Biochemist: One methionine on the target lies against two helices of this 94-residue minibinder. The target is a GntR family DNA-binding transcriptional regulator from Alphaproteobacteria.

Target sequence: MITETTNSSRGRSAPSPDEKLPAYRRIADILGDAIRDGRLPAGALIKVSDAAVVFESSRSPIKQAFQILLDDGLLYPHDGQGFIVGQPQPVNRATLSRELLGLDAAPLTSSVQDDLYFKLEHDLILSSISGPARLNELALARHYNIGRSTIRELIFRAQTVGIVERASGKSWRIVPFDVERCRNLYDLRILLEPAALLQAAPRLPAEKLEQMHQRLVRAVADPMALGVGQLDQLESDLHRDLLSYCTNIEIPEALIRTSPTYICGKHVQVALSDSPTIETFLHDHLEIIEHLRAGQPDTAAELLRGHLDRSRDQIIGKLREFLRLPARTNRLPGFGNNG

Starting binder: MSKKEKKKKLIKILEKLIKEIEEKLAKGDYDKEVVEFFLQAIEDVLEEFSSKGSLAYYYYEGIQWKFDEDLSPNKKILKMLLKFLQYWAKSLKS

Predicted complex (target, then binder):
Amino acid sequence: MITETTNSSRGRSAPSPDEKLPAYRRIADILGDAIRDGRLPAGALIKVSDAAVVFESSRSPIKQAFQILLDDGLLYPHDGQGFIVGQPQPVNRATLSRELLGLDAAPLTSSVQDDLYFKLEHDLILSSISGPARLNELALARHYNIGRSTIRELIFRAQTVGIVERASGKSWRIVPFDVERCRNLYDLRILLEPAALLQAAPRLPAEKLEQMHQRLVRAVADPMALGVGQLDQLESDLHRDLLSYCTNIEIPEALIRTSPTYICGKHVQVALSDSPTIETFLHDHLEIIEHLRAGQPDTAAELLRGHLDRSRDQIIGKLREFLRLPARTNRLPGFGNNG
Amino acid sequence: MSKKEKKKKLIKILEKLIKEIEEKLAKGDYDKEVVEFFLQAIEDVLEEFSSKGSLAYYYYEGIQWKFDEDLSPNKKILKMLLKFLQYWAKSLKS
Repeated sequence: MITETTNSSRGRSAPSPDEKLPAYRRIADILGDAIRDGRLPAGALIKVSDAAVVFESSRSPIKQAFQILLDDGLLYPHDGQGFIVGQPQPVNRATLSRELLGLDAAPLTSSVQDDLYFKLEHDLILSSISGPARLNELALARHYNIGRSTIRELIFRAQTVGIVERASGKSWRIVPFDVERCRNLYDLRILLEPAALLQAAPRLPAEKLEQMHQRLVRAVADPMALGVGQLDQLESDLHRDLLSYCTNIEIPEALIRTSPTYICGKHVQVALSDSPTIETFLHDHLEIIEHLRAGQPDTAAELLRGHLDRSRDQIIGKLREFLRLPARTNRLPGFGNNG
Repeated sequence: MSKKEKKKKLIKILEKLIKEIEEKLAKGDYDKEVVEFFLQAIEDVLEEFSSKGSLAYYYYEGIQWKFDEDLSPNKKILKMLLKFLQYWAKSLKS
């Protein structure tokens, strides 16, 4: 989700919000370049499983990337157990490696890891509703079919947003997100966010407000095509980016600890709902933004308060509904209790 | 096919599925095989008309998860699929 870029040779001025390609496209480009450049020679046999290890990726984006390369004529099927680079010919024993693909110098950091992180975040949130559990890194790595260094990085991302914490020793624990905590954090947001919006409104650049508005207009036009990362952007627009223009810097700082509410809300609205409820979310956000555009920040603040109040009640209702499900359904491999 | 043509085709497919589920519900015909048929049909629609990672996919996967884990009666699963398809079709017409 962070739009600021972080490989060792890149500047900090951040790529544009839409610069990231889907994971499968980036993998296809990297492999395609290696094939076209001769680094992965004609006749090399490559398998989905080997590429998944090398790219530290699940199999789905690898399969999609291989399909692109097959459609482009850069791969050819080999007896159904792999693909041969280029045209049919005797198997070459060249192998995929991170060095051959240049992944250490230009790591695959964008949409593949973001997709994996979203899946992990989702599973962690569902588990956090049931109470504390310990994280088993090795079981998670096997479950997602990724390397241990990758799963550790993803768990660290989860720590920074407050859904996991260090347990005693070097293990990790899911932070519970129960009904009481949800209510308390929403009550804090209800107290602080409308005030922050009022302070932020005079300072919000017109260009930023227009960008936020356009994202909402596009989302309302086709809600079911909306991606989960676009949902993250819409949440961030209103509840983080807009409010960061608040003159009292202590308010945005205090709001950071409420991050689990909107992270959980995203997953609850999408994964746990008996029916689509995204339309209310989108229209609430749009109405707030449109009143800000009309120079009516007092009305926008009251709309935000109402939105938060309804969201709190909706999420609490969904959490209670989820808690009535059989316990086995909110567990993942690697969440076993070791103590 | 143009974006508008794809959208019209999708709406027609969704409306057909809606009618078929309504008929099954009216007849009380909602055994496991009926639910599996509609889950597969909707997955095929998603593969043709939606991106992985879209909200449409996530709503469908949530319903399928509830079915696979026996978390809701078959009748309720069909009602959830119906509500999902109705919302999807409505959102495309706006």

Structural biologist: That is target Met224, surrounded by binder Ala56 and Tyr59 from helix 3 and Phe84, Tyr87 and Trp88 from helix 4. Every gain, loss or neutral effect we discuss, like every structure, is computed rather than measured.

Biochemist: What do the binder substitutions K52R and Y87F do?

Structural biologist: They are expected to help, and this mutant becomes the parent sequence. Phe87 gives up tyrosine's hydrogen bond to the target's Glu279 backbone, but keeps the ring's packing and adds target Pro223. Loop position 52 makes no lasting contact either way, though its contribution cannot be separated.

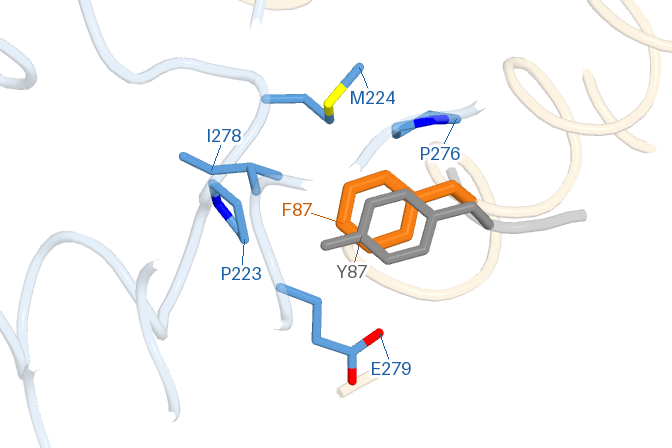
Y87F beside target Pro223, Met224 and Glu279, with the old side chain gray, the new one orange and target residues blue. The close-ups each come from a single predicted structure, whose polar contacts are dashed; only those that persist from model to model count as bonds in the text.

Biochemist: And L55M, in helix 3?

Structural biologist: It is predicted to be beneficial and is kept. Met55 still holds target Leu226, trades Val270 and Ile278 for Met224, Val228 and Leu231, and adds a backbone hydrogen bond with Met224. A flexible, unbranched chain may fit this hydrophobic patch more easily.

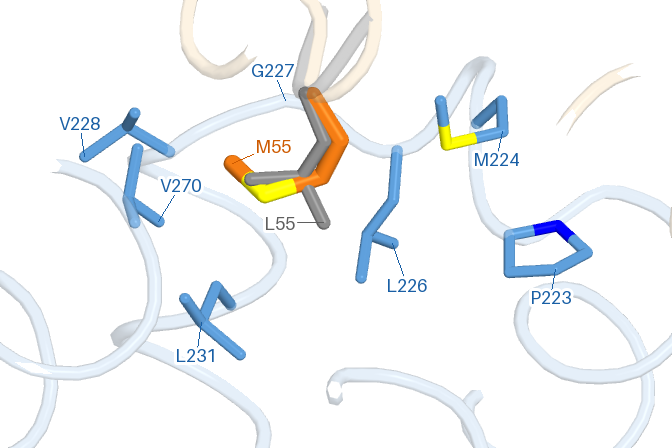
L55M near target Met224, Leu226, Val228 and Leu231, with the old binder laid onto the new pose.

Biochemist: What about K66G with F87V?

Structural biologist: That mutant is less likely to bind, by the model. Gly66, in helix 3, loses lysine's hydrogen bond to the target's Ala271 backbone. Val87 retains target Pro276 but no longer reaches Met224, Ile278 or Glu279. Either truncation could be responsible, and neither is kept.

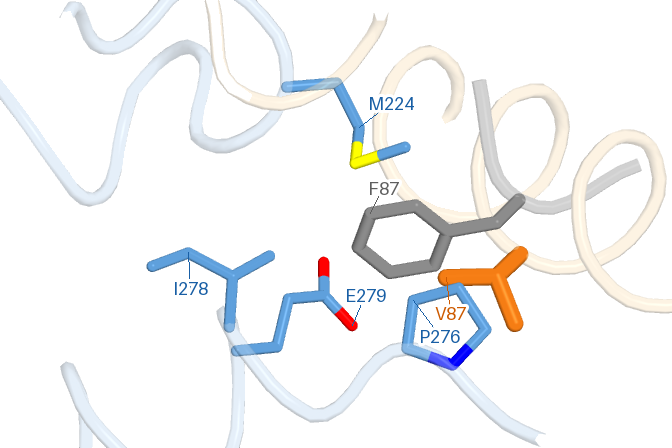
F87V with target Met224, Pro276, Ile278 and Glu279.

Biochemist: How do Q40Y and W88M fare?

Structural biologist: They are expected to hurt, so the parent sequence stands. In helix 2, Gln40 hydrogen-bonds to target Lys63, whereas tyrosine only rests against it. Met88 still meets target Met224, but without tryptophan's broad face. Both differences may matter.

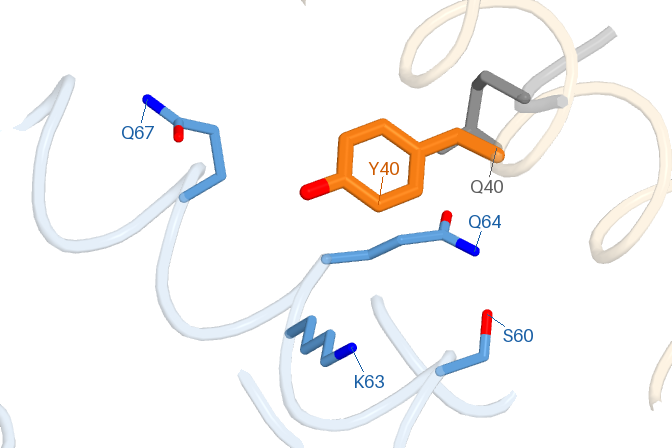
Q40Y near target Ser60 and Lys63.

Biochemist: And R52D together with L92G?

Structural biologist: The pair is predicted to be strongly deleterious and is dropped. Binder Arg52 only grazes target Ser57 and Ser58, as Leu92 in helix 4 does target Asp222. The mutant cannot be placed reliably on the target, so contacts do not explain the loss.

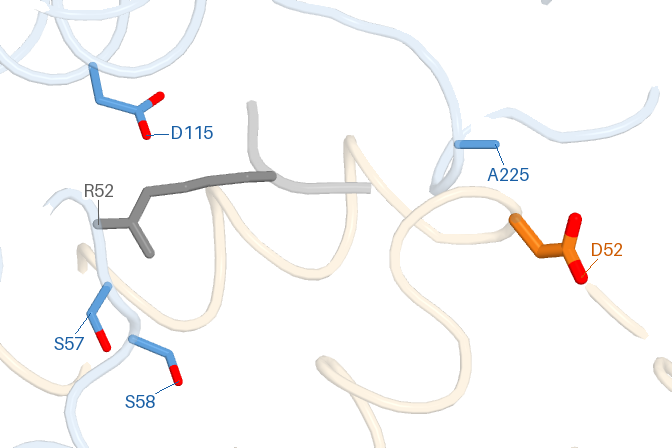
R52D laid onto the earlier design's pose, near target Ser57, Ser58 and Asp115.

Biochemist: What happens with M80I and F84N, both in helix 4?

Structural biologist: By the model, this mutant is more likely to bind, and it becomes the parent sequence. Position 84 exchanges packing against target Met224 for hydrogen bonds to the Ser273 and Ser275 backbones and the Ser275 side chain. Ile80 leaves target Asp274 and just brushes Ser273. An amide plausibly suits this polar stretch, although the substitutions come together.

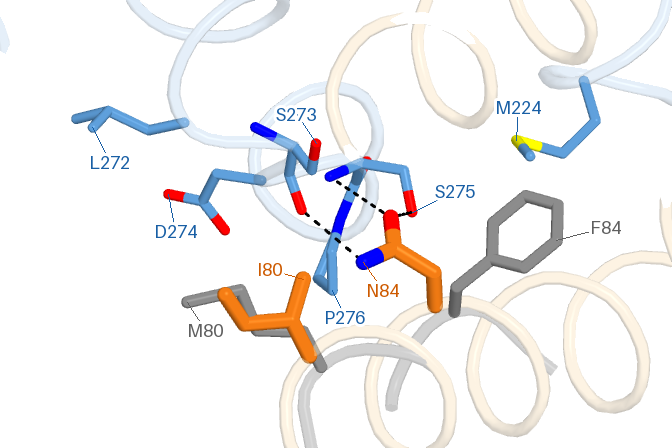
F84N and M80I with target Met224, Ser273, Asp274 and Ser275.

Biochemist: What of Q64Y plus F87L?

Structural biologist: They are expected to hurt badly and are discarded. Tyr64, in helix 3, lies against target Arg59, which glutamine hardly reaches, but Leu87 loses target Pro223, Ser275 and Ile278. Alongside the valine mutant, this suggests that position 87 prefers a ring.

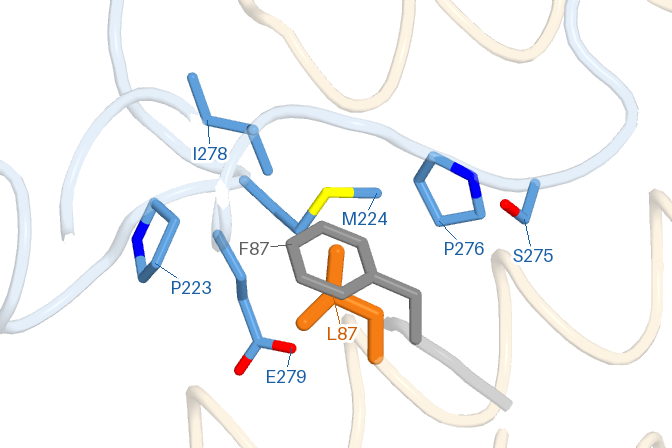
F87L among target Pro223, Met224, Pro276 and Ile278.

Biochemist: And the charge reversal K66E?

Structural biologist: It is predicted to be neutral, and lysine stays. Hydrogen bonds to target Ala271 and Ser273 give way to a salt bridge with Arg328, so one polar attachment apparently compensates for another.

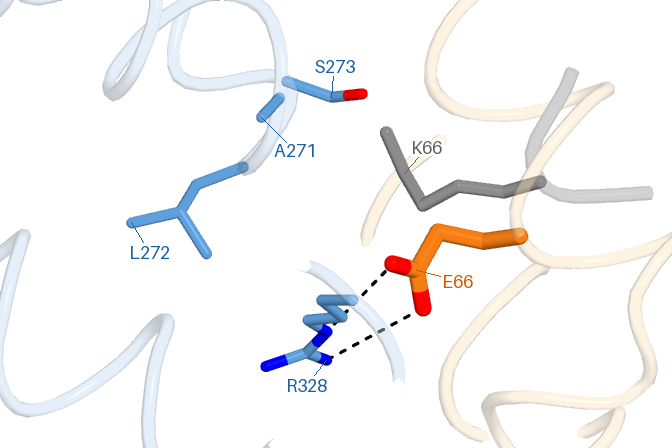
K66E with target Ala271, Ser273 and Arg328.

Biochemist: How about M55Y and E69G, in helix 3?

Structural biologist: The model makes this mutant far less likely to bind, so it is set aside. Tyr55 packs against target Met224, Val270 and Ile278 instead of Leu226 and Leu231, Gly69 loses a backbone hydrogen bond to target Arg328, and the binder shifts. The ring may be too bulky, or glycine may loosen the helix.

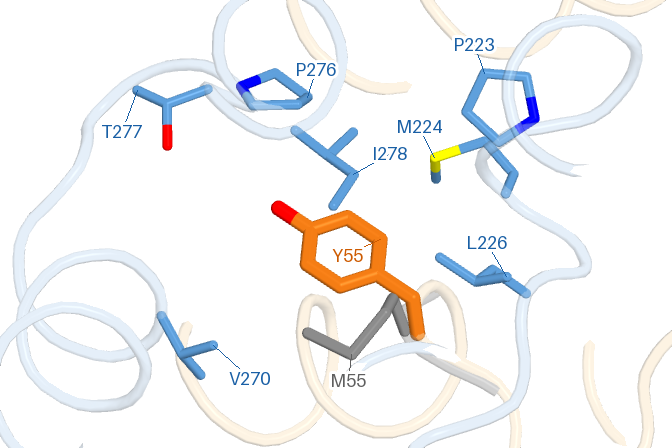
M55Y near target Met224, Leu226, Val270 and Ile278.

Biochemist: What do A56F and N84T give?

Structural biologist: A strongly deleterious prediction, leaving the parent sequence unchanged. Phe56 still touches target Met224 but loses alanine's backbone hydrogen bond with it. Thr84 leans on target Pro276 without asparagine's bonds to Ser273 and Ser275. Crowding at one position and shorter reach at the other are both plausible.

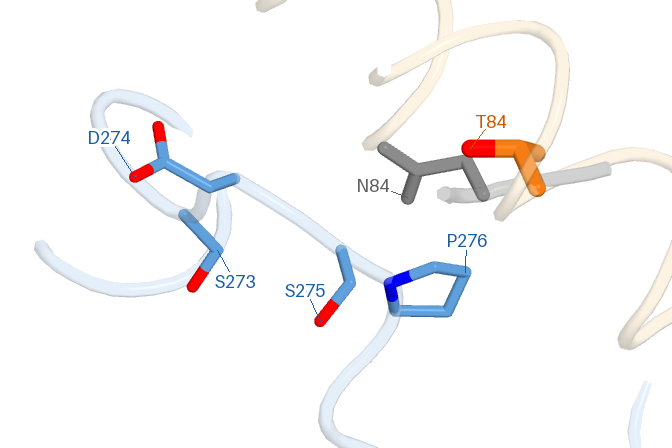
N84T beside target Ser273, Ser275 and Pro276.

Biochemist: And K66L alone?

Structural biologist: It is expected to hurt and is not kept. Leucine only skims target Ala271 and Leu325, lysine's hydrogen bonds vanish, and binder Asn84 loses its bond to the target's Ser275 backbone. Since glutamate is tolerated, polarity seems more important here than the sign of the charge.

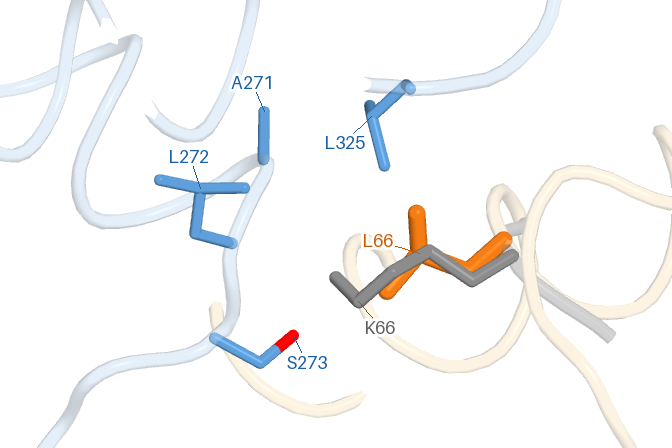
K66L with target Ala271, Ser273 and Leu325.

Biochemist: What about L71V with I80L?

Structural biologist: Predicted binding is about the same, so the parent sequence remains. Loop residue 71 withdraws from target Pro326 and Thr329, while Leu80 settles closer to target Ser273. These changes may cancel, or neither may matter much.

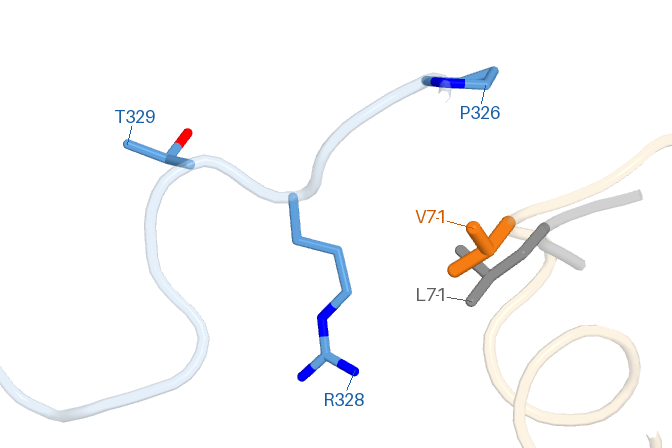
L71V near target Pro326, Arg328 and Thr329.

Biochemist: And Q64A with K83L?

Structural biologist: Together they are expected to hurt severely, and both are dropped. Ala64 manages contact with target Arg59, but Leu83, in helix 4, forfeits lysine's salt bridge to target Asp274 and its packing against Pro276. The lost charge pair is the likelier cause.

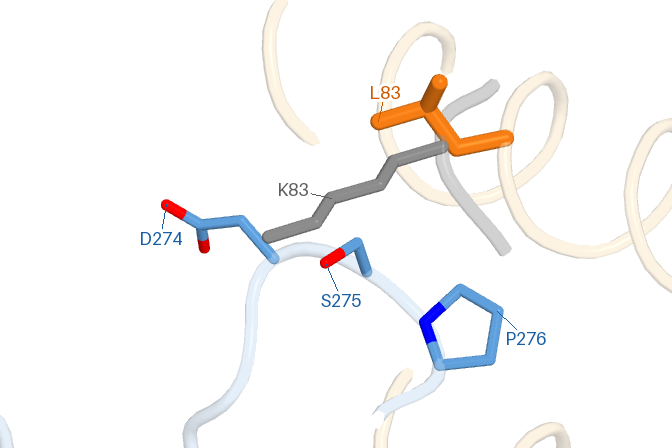
K83L beside target Asp274, Ser275 and Pro276.

Biochemist: How do E43L and K83E compare with the parent sequence?

Structural biologist: That mutant is much less likely to bind, by the model, and is not retained. Leu43, in helix 2, loses glutamate's hydrogen bond to the target's Arg59 backbone. Glu83 finds no stable partner, perhaps being repelled by target Asp274, and the binder moves. Position 83 is again implicated, though not isolated.

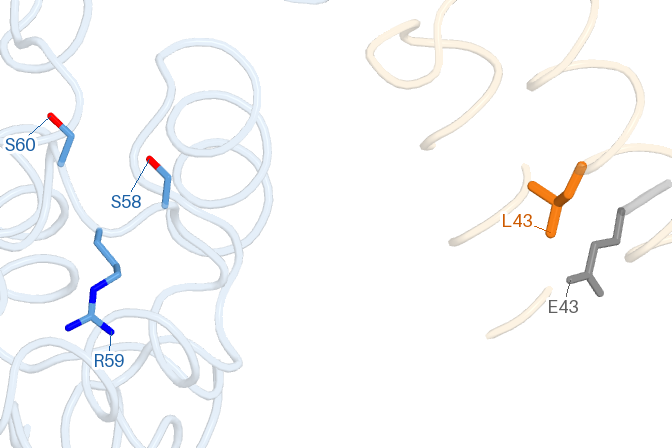
E43L with target Ser58, Arg59 and Ser60.

Biochemist: What about S51L and S54T, in the loop before helix 3?

Structural biologist: They are predicted to be beneficial and are carried forward. Position 51 makes no persistent contact before or after, and Thr54 sits against target Ala225 as serine does, so local contacts offer little explanation. Nearby, binder Met55 gains target Ile278, and binder Tyr59 gains a hydrogen bond to target Gln269.

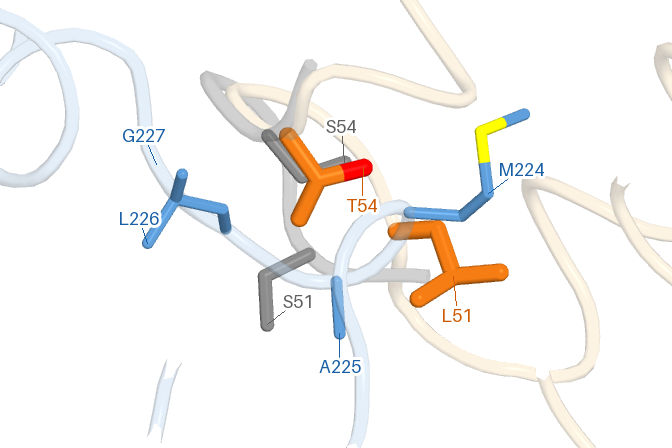
S54T and S51L with target Met224, Ala225 and Leu226.

Biochemist: Which design is best overall?

Structural biologist: That last mutant, which carries S51L, K52R, S54T, L55M, M80I, F84N and Y87F. By the model, it is far more likely to bind than the starting design.

Final binder: MSKKEKKKKLIKILEKLIKEIEEKLAKGDYDKEVVEFFLQAIEDVLEEFSLRGTMAYYYYEGIQWKFDEDLSPNKKILKILLKNLQFWAKSLKS

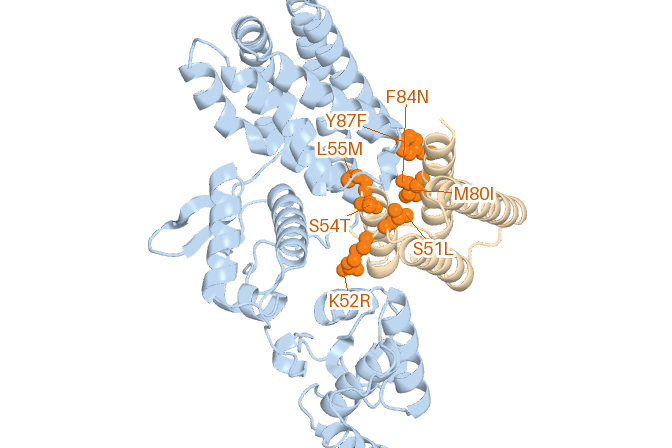
The final complex, with the target pale blue, the binder pale orange and side chains that differ from the start as orange spheres.

Biochemist: So what does this target want from a binder?

Structural biologist: The predictions favor a hydrophobic center with polar edges. Binder Ala56, Tyr59, Phe87 and Trp88 enclose target Met224, and flexible Met55 lies against target Leu226, Leu231 and Ile278. Binder Gly53, Met55 and Ala56 also pair their backbones with the target's. Around them, the favored binder side chains are an amide at 84 for target Ser273 and Ser275, a positive charge at 83 for target Asp274, and a long polar chain at 66. Binder Gln40 and Glu43 add hydrogen bonds to target Lys63 and Arg59.

They disfavor leucine at binder position 66. On evidence from paired substitutions only, they also argue against rings at 40, 55 or 56, aliphatic replacements for Phe87, threonine at 84, losing Lys83, and combining Asp52 with Gly92.